# A nanobody against a putative Asgard adenylate kinase

The starting design was a nanobody modelled with its CDR3 loop lying along a putative adenylate kinase from the Asgard group. What is described here as a structure or an effect on binding was computed, not measured.

Target sequence: MQGKKLVILISGTPGTGKTTVADILKDKFSALSINLTDVAIANDFILESDAQRQTKVANLEKLIPYMENLISSHSNNIVIEGHYADVIPDSLISVFIILRTEPHILKQRLIKKQFPPQKVQENLQSEILGACTSAALDNHDRNKIYEVDTSTASLEEIIEKTLILIEERPPSNVGRINWMQKLEDNELLKYF

Starting design: EVQLQESGGGLVQAGGSLRLSCAASGRTFSLLNIGWFRQAPGKEREFVAEITAFGGSTYYADSVKGRFTISRDNAKNTVYLQMNSLKPEDTAVYYCAAYYSGYGIYVYWGQGTQVTVSS

Predicted starting complex, target first:
């Protein structure tokens, strides 16, 4: 991009490192950093909380126009992070980074975050089946989508890889991280 | 793009039954938790039921437990809400809603289908 602002989306299952990566990219690109859920909460776009499921309801009819206006009116770079960041219209974004984490490592992180056991199970299943990547592919140009493995690499290595993807735009690697293919059948049964 | 389309709404007498359908487009139906919400005139939209993507666990609002049953057919990319013993208080626009398992937040919505229960 020859001086046009960058709008970077970051998604991934909870525990993949979205906020950490977004904070560093904010500094690297001198960007406005946005957590999508924080914006929704701050502007009362959260309609109802289902206490039984601990599931929120986002008012996309308000959230999407709000984000469109925010992005359009802001002159500098923007980093938007959230595990449902795919809902941002493709026409507004430059690049979409999907963070991926090996299920056994993700489990450890989710337990440390004190997720309820059922939510841990659901997030692990979602990561194994690539839900964030699938959502991105359903809503965005595959040539804008990149996956970054955050399992064991150092934060410095993750950032270096991510910067290369954003700045050089090599052919997309989307679909190359496939936990279903990597895990043995016995291991898969533990999660399902 | 995940798109949700409700059908099966209509007029029914109190005590009667009705089955709502929610057809989901997109390649990832099996990854979606899908639920039903309803909104009566002048009231806030309220949760009715949810069925999870994995394991098919079901959850219901107290006001509908024992009367409504949510189910899914992954082969048809469709979720159903079987509504029995309908009451006038069940009159509302019913919305199908979905989120990818793990999101923890409903982000995809249908257009709604009207259910009217006459006394």
């Amino acid at each position: 991009m020859q001086g046009k602002k960058l709008v970077i989306l970051i998604s991934g299952t909870p525990g993949t490192g979205k906020t950490t990566v977004a904070d560093i990219l904010k500094d690297k690109f001198s960007a406005l950093s946005i957590n999508l859920t924080d914006v929704a909460i701050a502007n009362d776009f959260i309609l109802e909380s289902d206490a039984q499921r601990q599931t929120k309801v986002a008012n996309l009819e308000k959230l999407i126009p709000y984000m469109e206006n925010l992005i359009s009116s802001h002159s500098n770079n923007i980093v938007i992070e959230g595990h449902y960041a795919d809902v941002i219209p493709d026409s507004l974004i430059s690049v979409f980074i999907i963070l991926r984490t090996e299920p056994h490592i993700l489990k450890q992180r989710l337990i440390k975050k004190q997720f309820p056991p059922q939510k841990v199970q659901e997030n692990l299943q979602s990561e194994i089946l690539g839900a964030c990547t699938s959502a991105a592919l359903d809503n965005h140009d595959r040539n804008k989508i990149y996956e970054v493995d955050t399992s064991t690499a150092s934060l410095e290595e993750i950032i270096e890889k991510t910067l290369i993807l954003i700045e050089e735009r090599p052919p997309s690697n989307v679909g190359r991280i496939n936990w279903m293919q990597k895990l043995e059948d016995n291991e898969l049964l533990k999660y399902f | 793009e995940v798109q949700l389309q409700e059908s099966g709404g209509g007029l029914v007498q109190a005590g009667g039954s009705l089955r709502l359908s929610c057809a989901a487009s997109g390649r990832t139906f099996s990854l979606l938790n899908i639920g039903w919400f309803r909104q009566a005139p002048g009231k806030e939209r309220e949760f009715v039921a949810e069925i999870t993507a994995f394991g098919g666990s079901t959850y219901y609002a107290d006001s509908v437990k024992g009367r409504f049953t949510i189910s899914r057919d992954n082969a048809k990319n469709t979720v159903y809400l079987q509504m029995n013993s309908l009451k006038p208080e069940d009159t509302a626009v019913y919305y199908c809603a979905a989120y990818y398992s793990g999101y923890g937040i409903y982000v995809y919505w249908g257009q709604g289908t009207q259910v009217t229960v006459s006394s």

Residues are numbered sequentially along each chain, not by an antibody scheme. In CDR3, Gly104 and Tyr106 made backbone hydrogen bonds with the target's strand at Lys56 and Ala58, while Tyr100 lay against the target's helical Ala131 and Ala135. From CDR2, Glu50 formed a salt bridge with the target's Arg53. The binder's framework residues Phe37 and Trp109 covered the target's Val57.

## The CDR3 tyrosines and the edge of CDR2

The first design combined Tyr103 to His, Tyr106 to Asn and Tyr108 to Phe. Tyr103 had touched the target's His83, Tyr84 and Asp86, Tyr106 had lain along its strand, and Tyr108 had hydrogen-bonded to its Asp86. With these edits, the binder was predicted to bind far less readily than the start. No reliable placement emerged, and the loss could not be assigned to any single edit.

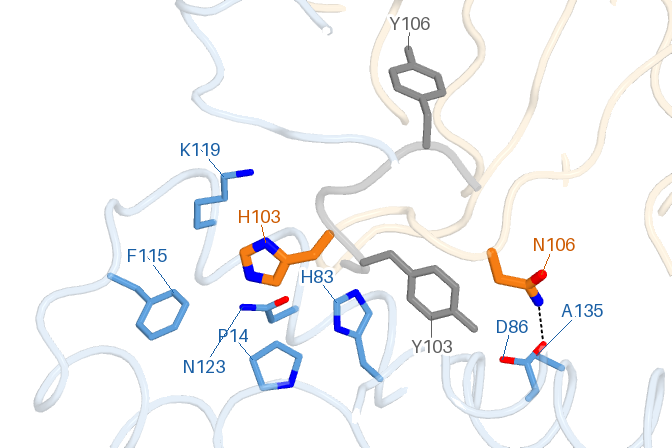
Tyr103 to His and Tyr106 to Asn near the target's His83 and Asp86, with old side chains gray, new ones orange and target residues blue. Here and below, any dashes link polar atoms that lie close in one sampled model; the text goes by what most predictions agree on, which may be fewer bonds.

The next design changed Tyr59 to Phe in CDR2, where the tyrosine had rested against the target's Arg53 and hydrogen-bonded to its Gln118. All told, the variant was predicted to bind about as strongly as the start, which remained the best design so far. The ring kept Arg53 and added the target's Gln52, so the lost hydrogen bond was probably dispensable or offset.

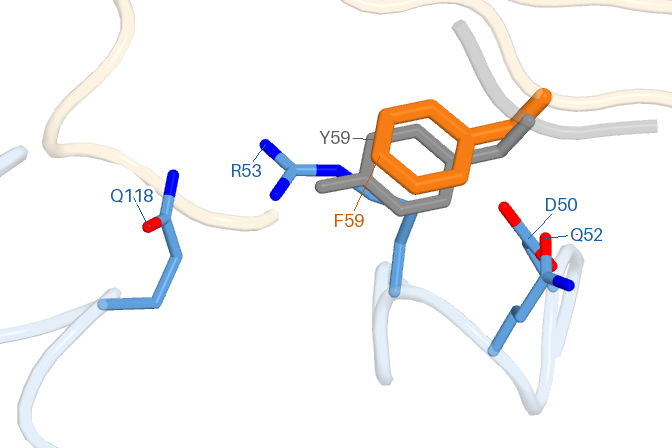
Tyr59 to Phe, with the target's Gln52, Arg53 and Gln118.

## The middle of CDR3

Gly104 to Val added a side chain where the binder's backbone paired with the target's Lys56. Should the binder carry this edit, its affinity was expected to fall, and glycine stayed. Valine kept the pairing and gained a backbone hydrogen bond to the target's His83, but Tyr103 lost one to that residue and Val107 left the target's Val87. The branched side chain may have distorted the loop.

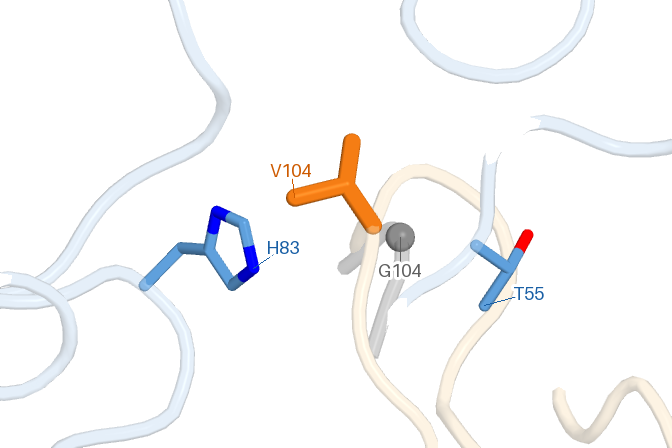
Gly104 to Val, with the target's Thr55 and His83.

Ser101 to Met replaced a residue whose backbone hydrogen-bonded to the target's Ser126. The model suggested that this left affinity higher than before, making it the best design so far. Methionine kept that bond and spread across the target's Glu122, Gln125, Ser126 and Leu129, although the binder's Phe54 lost contact with Gln125 and Leu129. A long, flexible, nonpolar side chain probably covered this helix better than serine could.

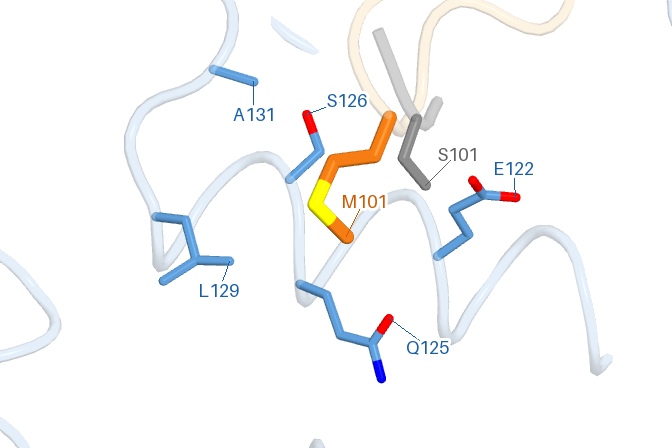
Ser101 to Met, with the target's Glu122, Gln125, Ser126 and Leu129.

On that background came Tyr103 to Phe. The tyrosine had sat against the target's His83 and Tyr84, hydrogen-bonding to Asp86 and, through its backbone, to His83. So edited, the binder was predicted to bind more readily, and Phe103 joined Met101 in the best design so far. Both hydrogen bonds disappeared, but the ring now also reached the target's Ala131, Cys132 and Ala135. Shedding the hydroxyl apparently let it settle among these small, largely nonpolar residues.

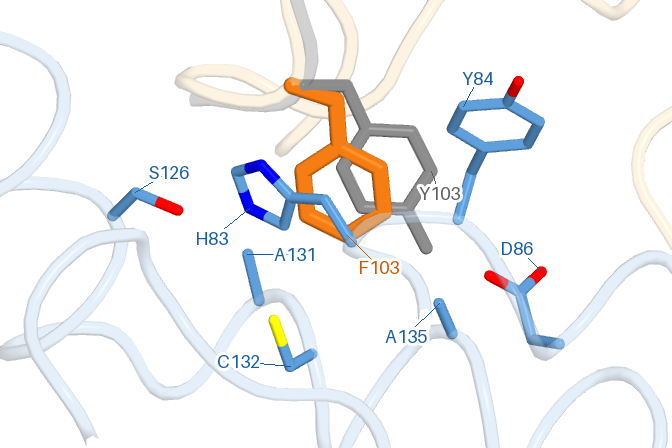
Tyr103 to Phe, with the target's His83, Tyr84, Asp86, Ala131, Cys132 and Ala135.

## The flanks of the interface

Tyr99 to Val shortened a CDR3 residue that had hydrogen-bonded to the target's Arg53 and leaned on its Thr55. Overall, this variant was computed to bind far more weakly than the best design so far and was set aside. Valine made no lasting contact with the target, presumably because it lacked both the reach and the hydroxyl.

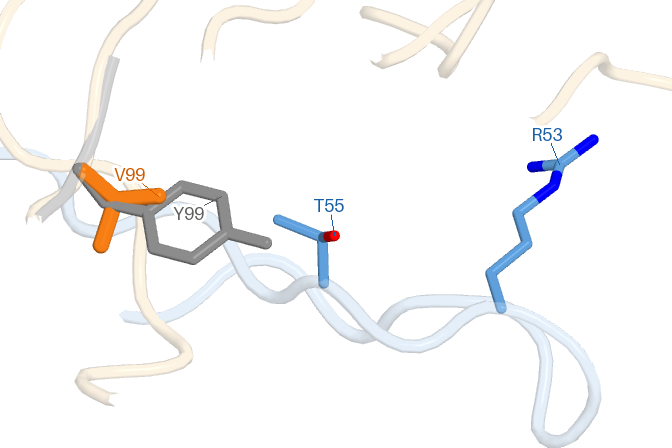
Tyr99 to Val, with the target's Arg53 and Thr55.

In CDR1, Leu31 to Asn altered a residue lying against the target's Leu129. Were the binder to carry it, affinity was expected to drop sharply, so leucine stayed. Asparagine still touched Leu129, while the target's Asp138 exchanged hydrogen bonds from the binder's first two residues for one from Tyr100. A polar amide probably suited the leucine poorly, though the contacts hardly explained so large a loss.

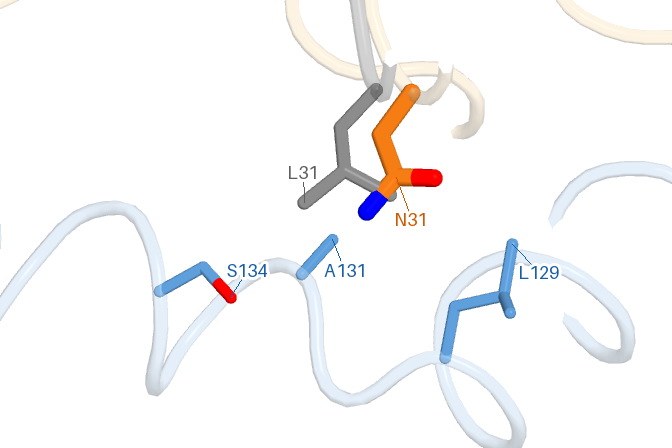
Leu31 to Asn, with the target's Leu129, Ala131 and Ser134.

## The CDR3 turn and the strand

Gly102 to Glu put a charged side chain at a binder position that had only grazed the target's His83, Glu122, Asn123 and Ser126. The model suggested far lower affinity than for the best design so far, and the edit was dropped. The binder could not be placed reliably. Crowding, repulsion from Glu122 or the loss of glycine's flexibility could each have contributed.

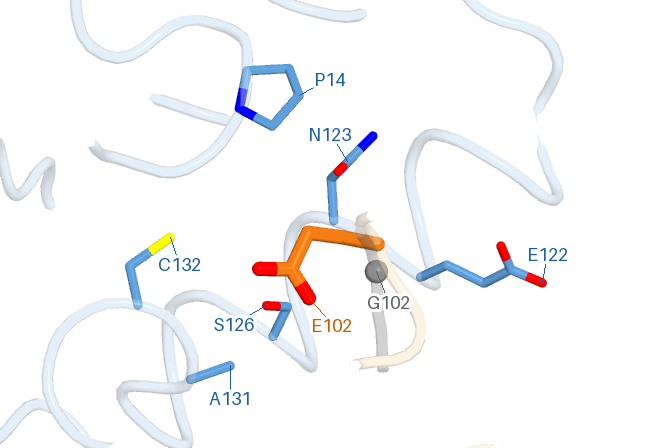
Gly102 to Glu, with the target's Glu122, Asn123 and Ser126.

Tyr106 to Asn was then tried alone. The tyrosine had covered the target's Thr55 and Val57 while its backbone paired with Lys56 and Ala58. With asparagine there, the binder was predicted to bind far less readily, and tyrosine stayed. Again no dependable arrangement was found. Since asparagine can make the same backbone bonds, the ring probably helped hold the pairing in place.

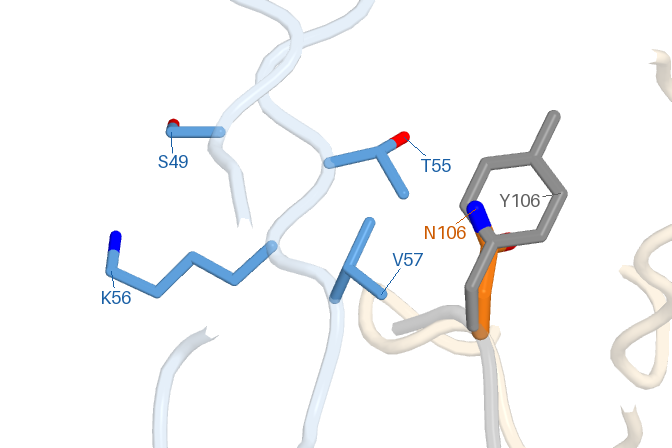
Tyr106 to Asn, with the target's Thr55, Lys56 and Val57.

## Around the target's Val87, Leu129 and Asp138

One design combined Phe54 to Ile and Ser57 to Asn in CDR2 with Val107 to Thr in CDR3. Phe54 had touched the target's Phe192, Ser57 had made no stable contact, and Val107 had met the target's Leu60 and Val87. All told, the variant was predicted to bind more strongly, and all three edits entered the best design so far. Ile54 touched Leu129 as well as Phe192, Asn57 still made no stable contact, and Thr107 kept only Val87. The binder's Tyr100 gained the target's Ser134 and Asp138. Better coverage of that helix may have helped, but no edit could be credited individually.

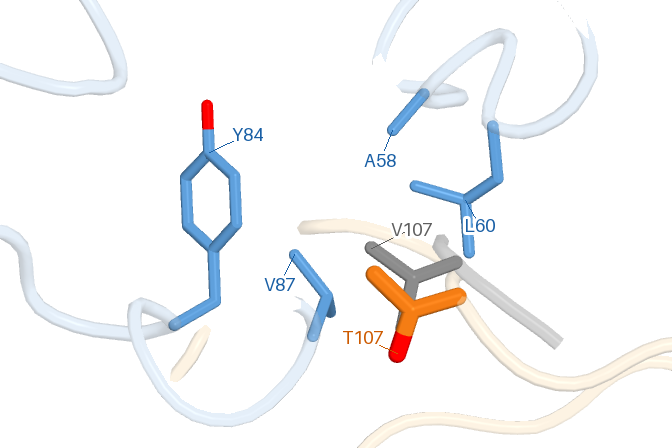
Val107 to Thr, with the target's Leu60, Tyr84 and Val87.

Leu31 to Asp returned to the CDR1 contact with the target's Leu129. Should the binder carry it, affinity was expected to fall below that of the best design so far, so it was not kept. Aspartate only brushed Leu129, and the binder's Ile54 lost that contact. As with asparagine, a polar group seemed a poor partner for this hydrophobic spot.

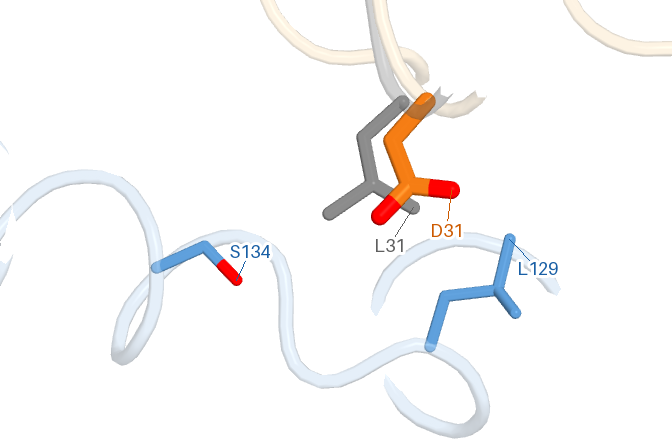
Leu31 to Asp, with the target's Leu129 and Ser134.

Next came Asn33 to Gln in CDR1, Thr52 to Gln in CDR2 and Tyr100 to Val in CDR3. The first two had skimmed the target's Arg53. Tyr100 had covered its Ala131, Ser134, Ala135 and Asp138, hydrogen-bonding to the last. The model suggested that the trio left affinity lower than before, and none was retained. The binder's Gln33 hydrogen-bonded to the target's Glu122, its Gln52 made only glancing contacts, and Val100 kept just Ala131. Reduced helix coverage was a plausible cause, though not an isolated one.

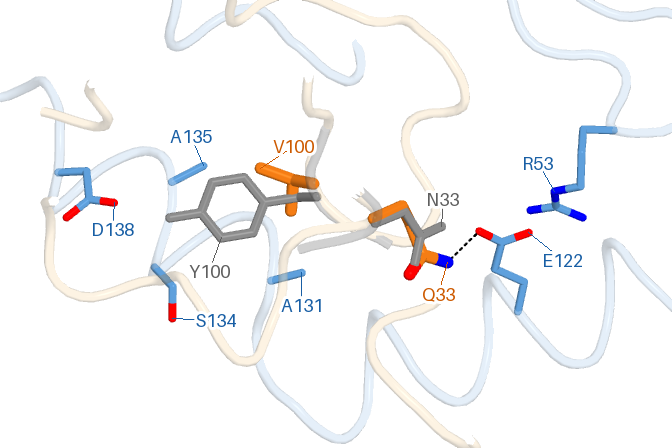
Tyr100 to Val and Asn33 to Gln, with the target's Glu122, Ala131, Ser134, Ala135 and Asp138.

Another design joined Tyr100 to Arg with two reversions, Phe103 to Tyr and Thr107 to Val. Tyr100 and Phe103 had shared the target's Ala131 and Ala135, while Thr107 had touched its Val87. Carrying all three, the binder was predicted to bind far less readily, leaving the best design so far unchanged. Arg100 formed a salt bridge with the target's Asp138, and Val107 regained its Leu60 and Tyr84, but Tyr103 lost its Ala131, Cys132 and Ala135. The new contacts apparently could not replace aromatic coverage of the helix, although the edits' shares were unresolved.

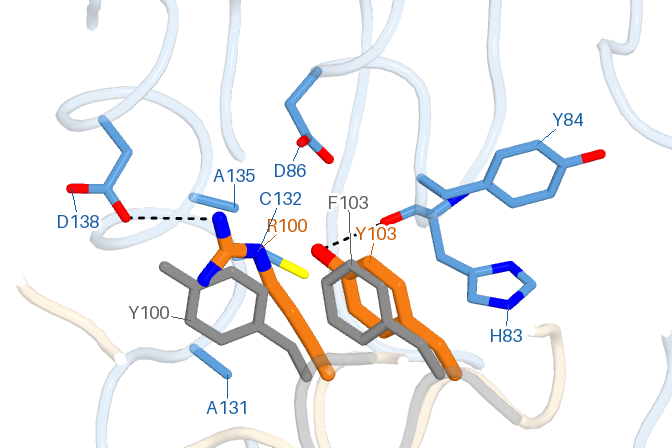
Phe103 to Tyr and Tyr100 to Arg, with the target's His83, Tyr84, Cys132, Ala135 and Asp138.

## The turn beside the target's Ser126

Gly102 to Glu was retried on the updated binder, where glycine still lay lightly against the target's His83, Glu122, Asn123 and Ser126. Overall, the variant was computed to bind far more weakly and was discarded. This time glutamate was placed against Ser126, while the binder's Ile105 and Tyr106 lost the target's Val57. Accommodating it seemed to disturb the loop farther along.

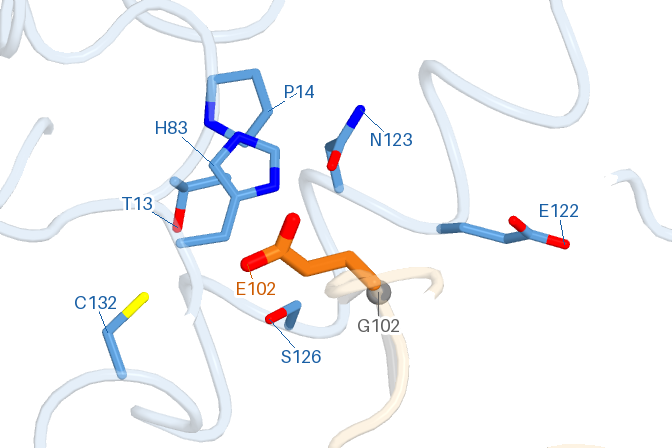
Gly102 to Glu, with the target's His83, Glu122, Asn123 and Ser126.

Gly102 to Ser put a small, neutral side chain beside the same target residues. Were the binder to carry it, affinity was expected to fall, so glycine stayed. Serine touched the target's Glu122 and hydrogen-bonded to its Asn123 and Ser126, yet the binder's Tyr100 and Tyr108 each lost a contact with the target's Asp138. Charge alone therefore seemed insufficient to explain this position, which probably needed glycine's size or flexibility.

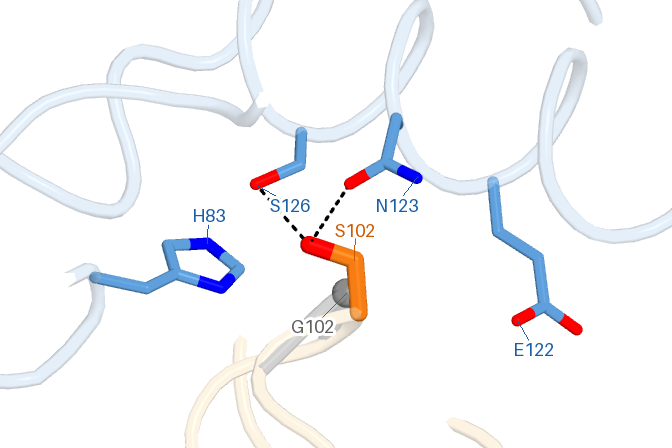
Gly102 to Ser, with the target's Glu122, Asn123 and Ser126.

## The whole interface

The best design overall carried Phe54 to Ile, Ser57 to Asn, Ser101 to Met, Tyr103 to Phe and Val107 to Thr. It was predicted to bind far more strongly than the start, with a confidently modelled interface.

Final design: EVQLQESGGGLVQAGGSLRLSCAASGRTFSLLNIGWFRQAPGKEREFVAEITAIGGNTYYADSVKGRFTISRDNAKNTVYLQMNSLKPEDTAVYYCAAYYMGFGIYTYWGQGTQVTVSS

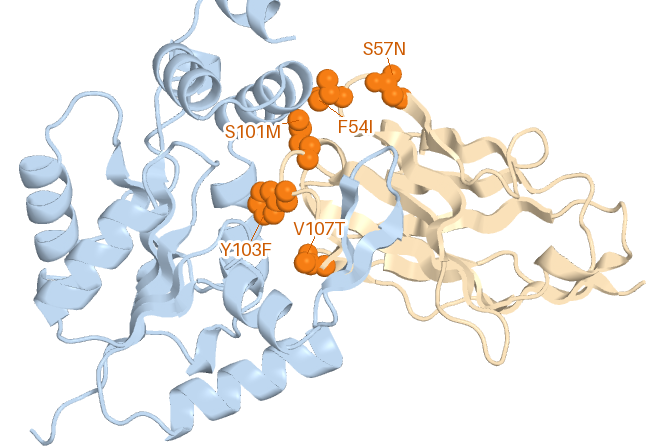
The final complex, with the target pale blue, the binder pale orange and side chains that differ from the start as orange spheres.

The predictions favored a CDR3 that gripped both the target's strand and its helices. On the strand side, they favored the binder's Tyr106 over the target's Thr55 and Val57, and Tyr99 reaching the target's Arg53. On the helical side, they favored a long nonpolar Met101 near the target's Gln125, a hydroxyl-free Phe103 between its Tyr84 and Cys132, and a hydrophobic Leu31 against its Leu129. Support for Tyr100, Ile54, Asn57 and Thr107 came only from combined edits.

The predictions disfavored polar replacements at binder position 31, the smaller residues tried at 99 and 106, and the side chains tried in place of Gly102 and Gly104. Added hydrogen bonds or a salt bridge did not ensure better predicted binding when contacts elsewhere were lost.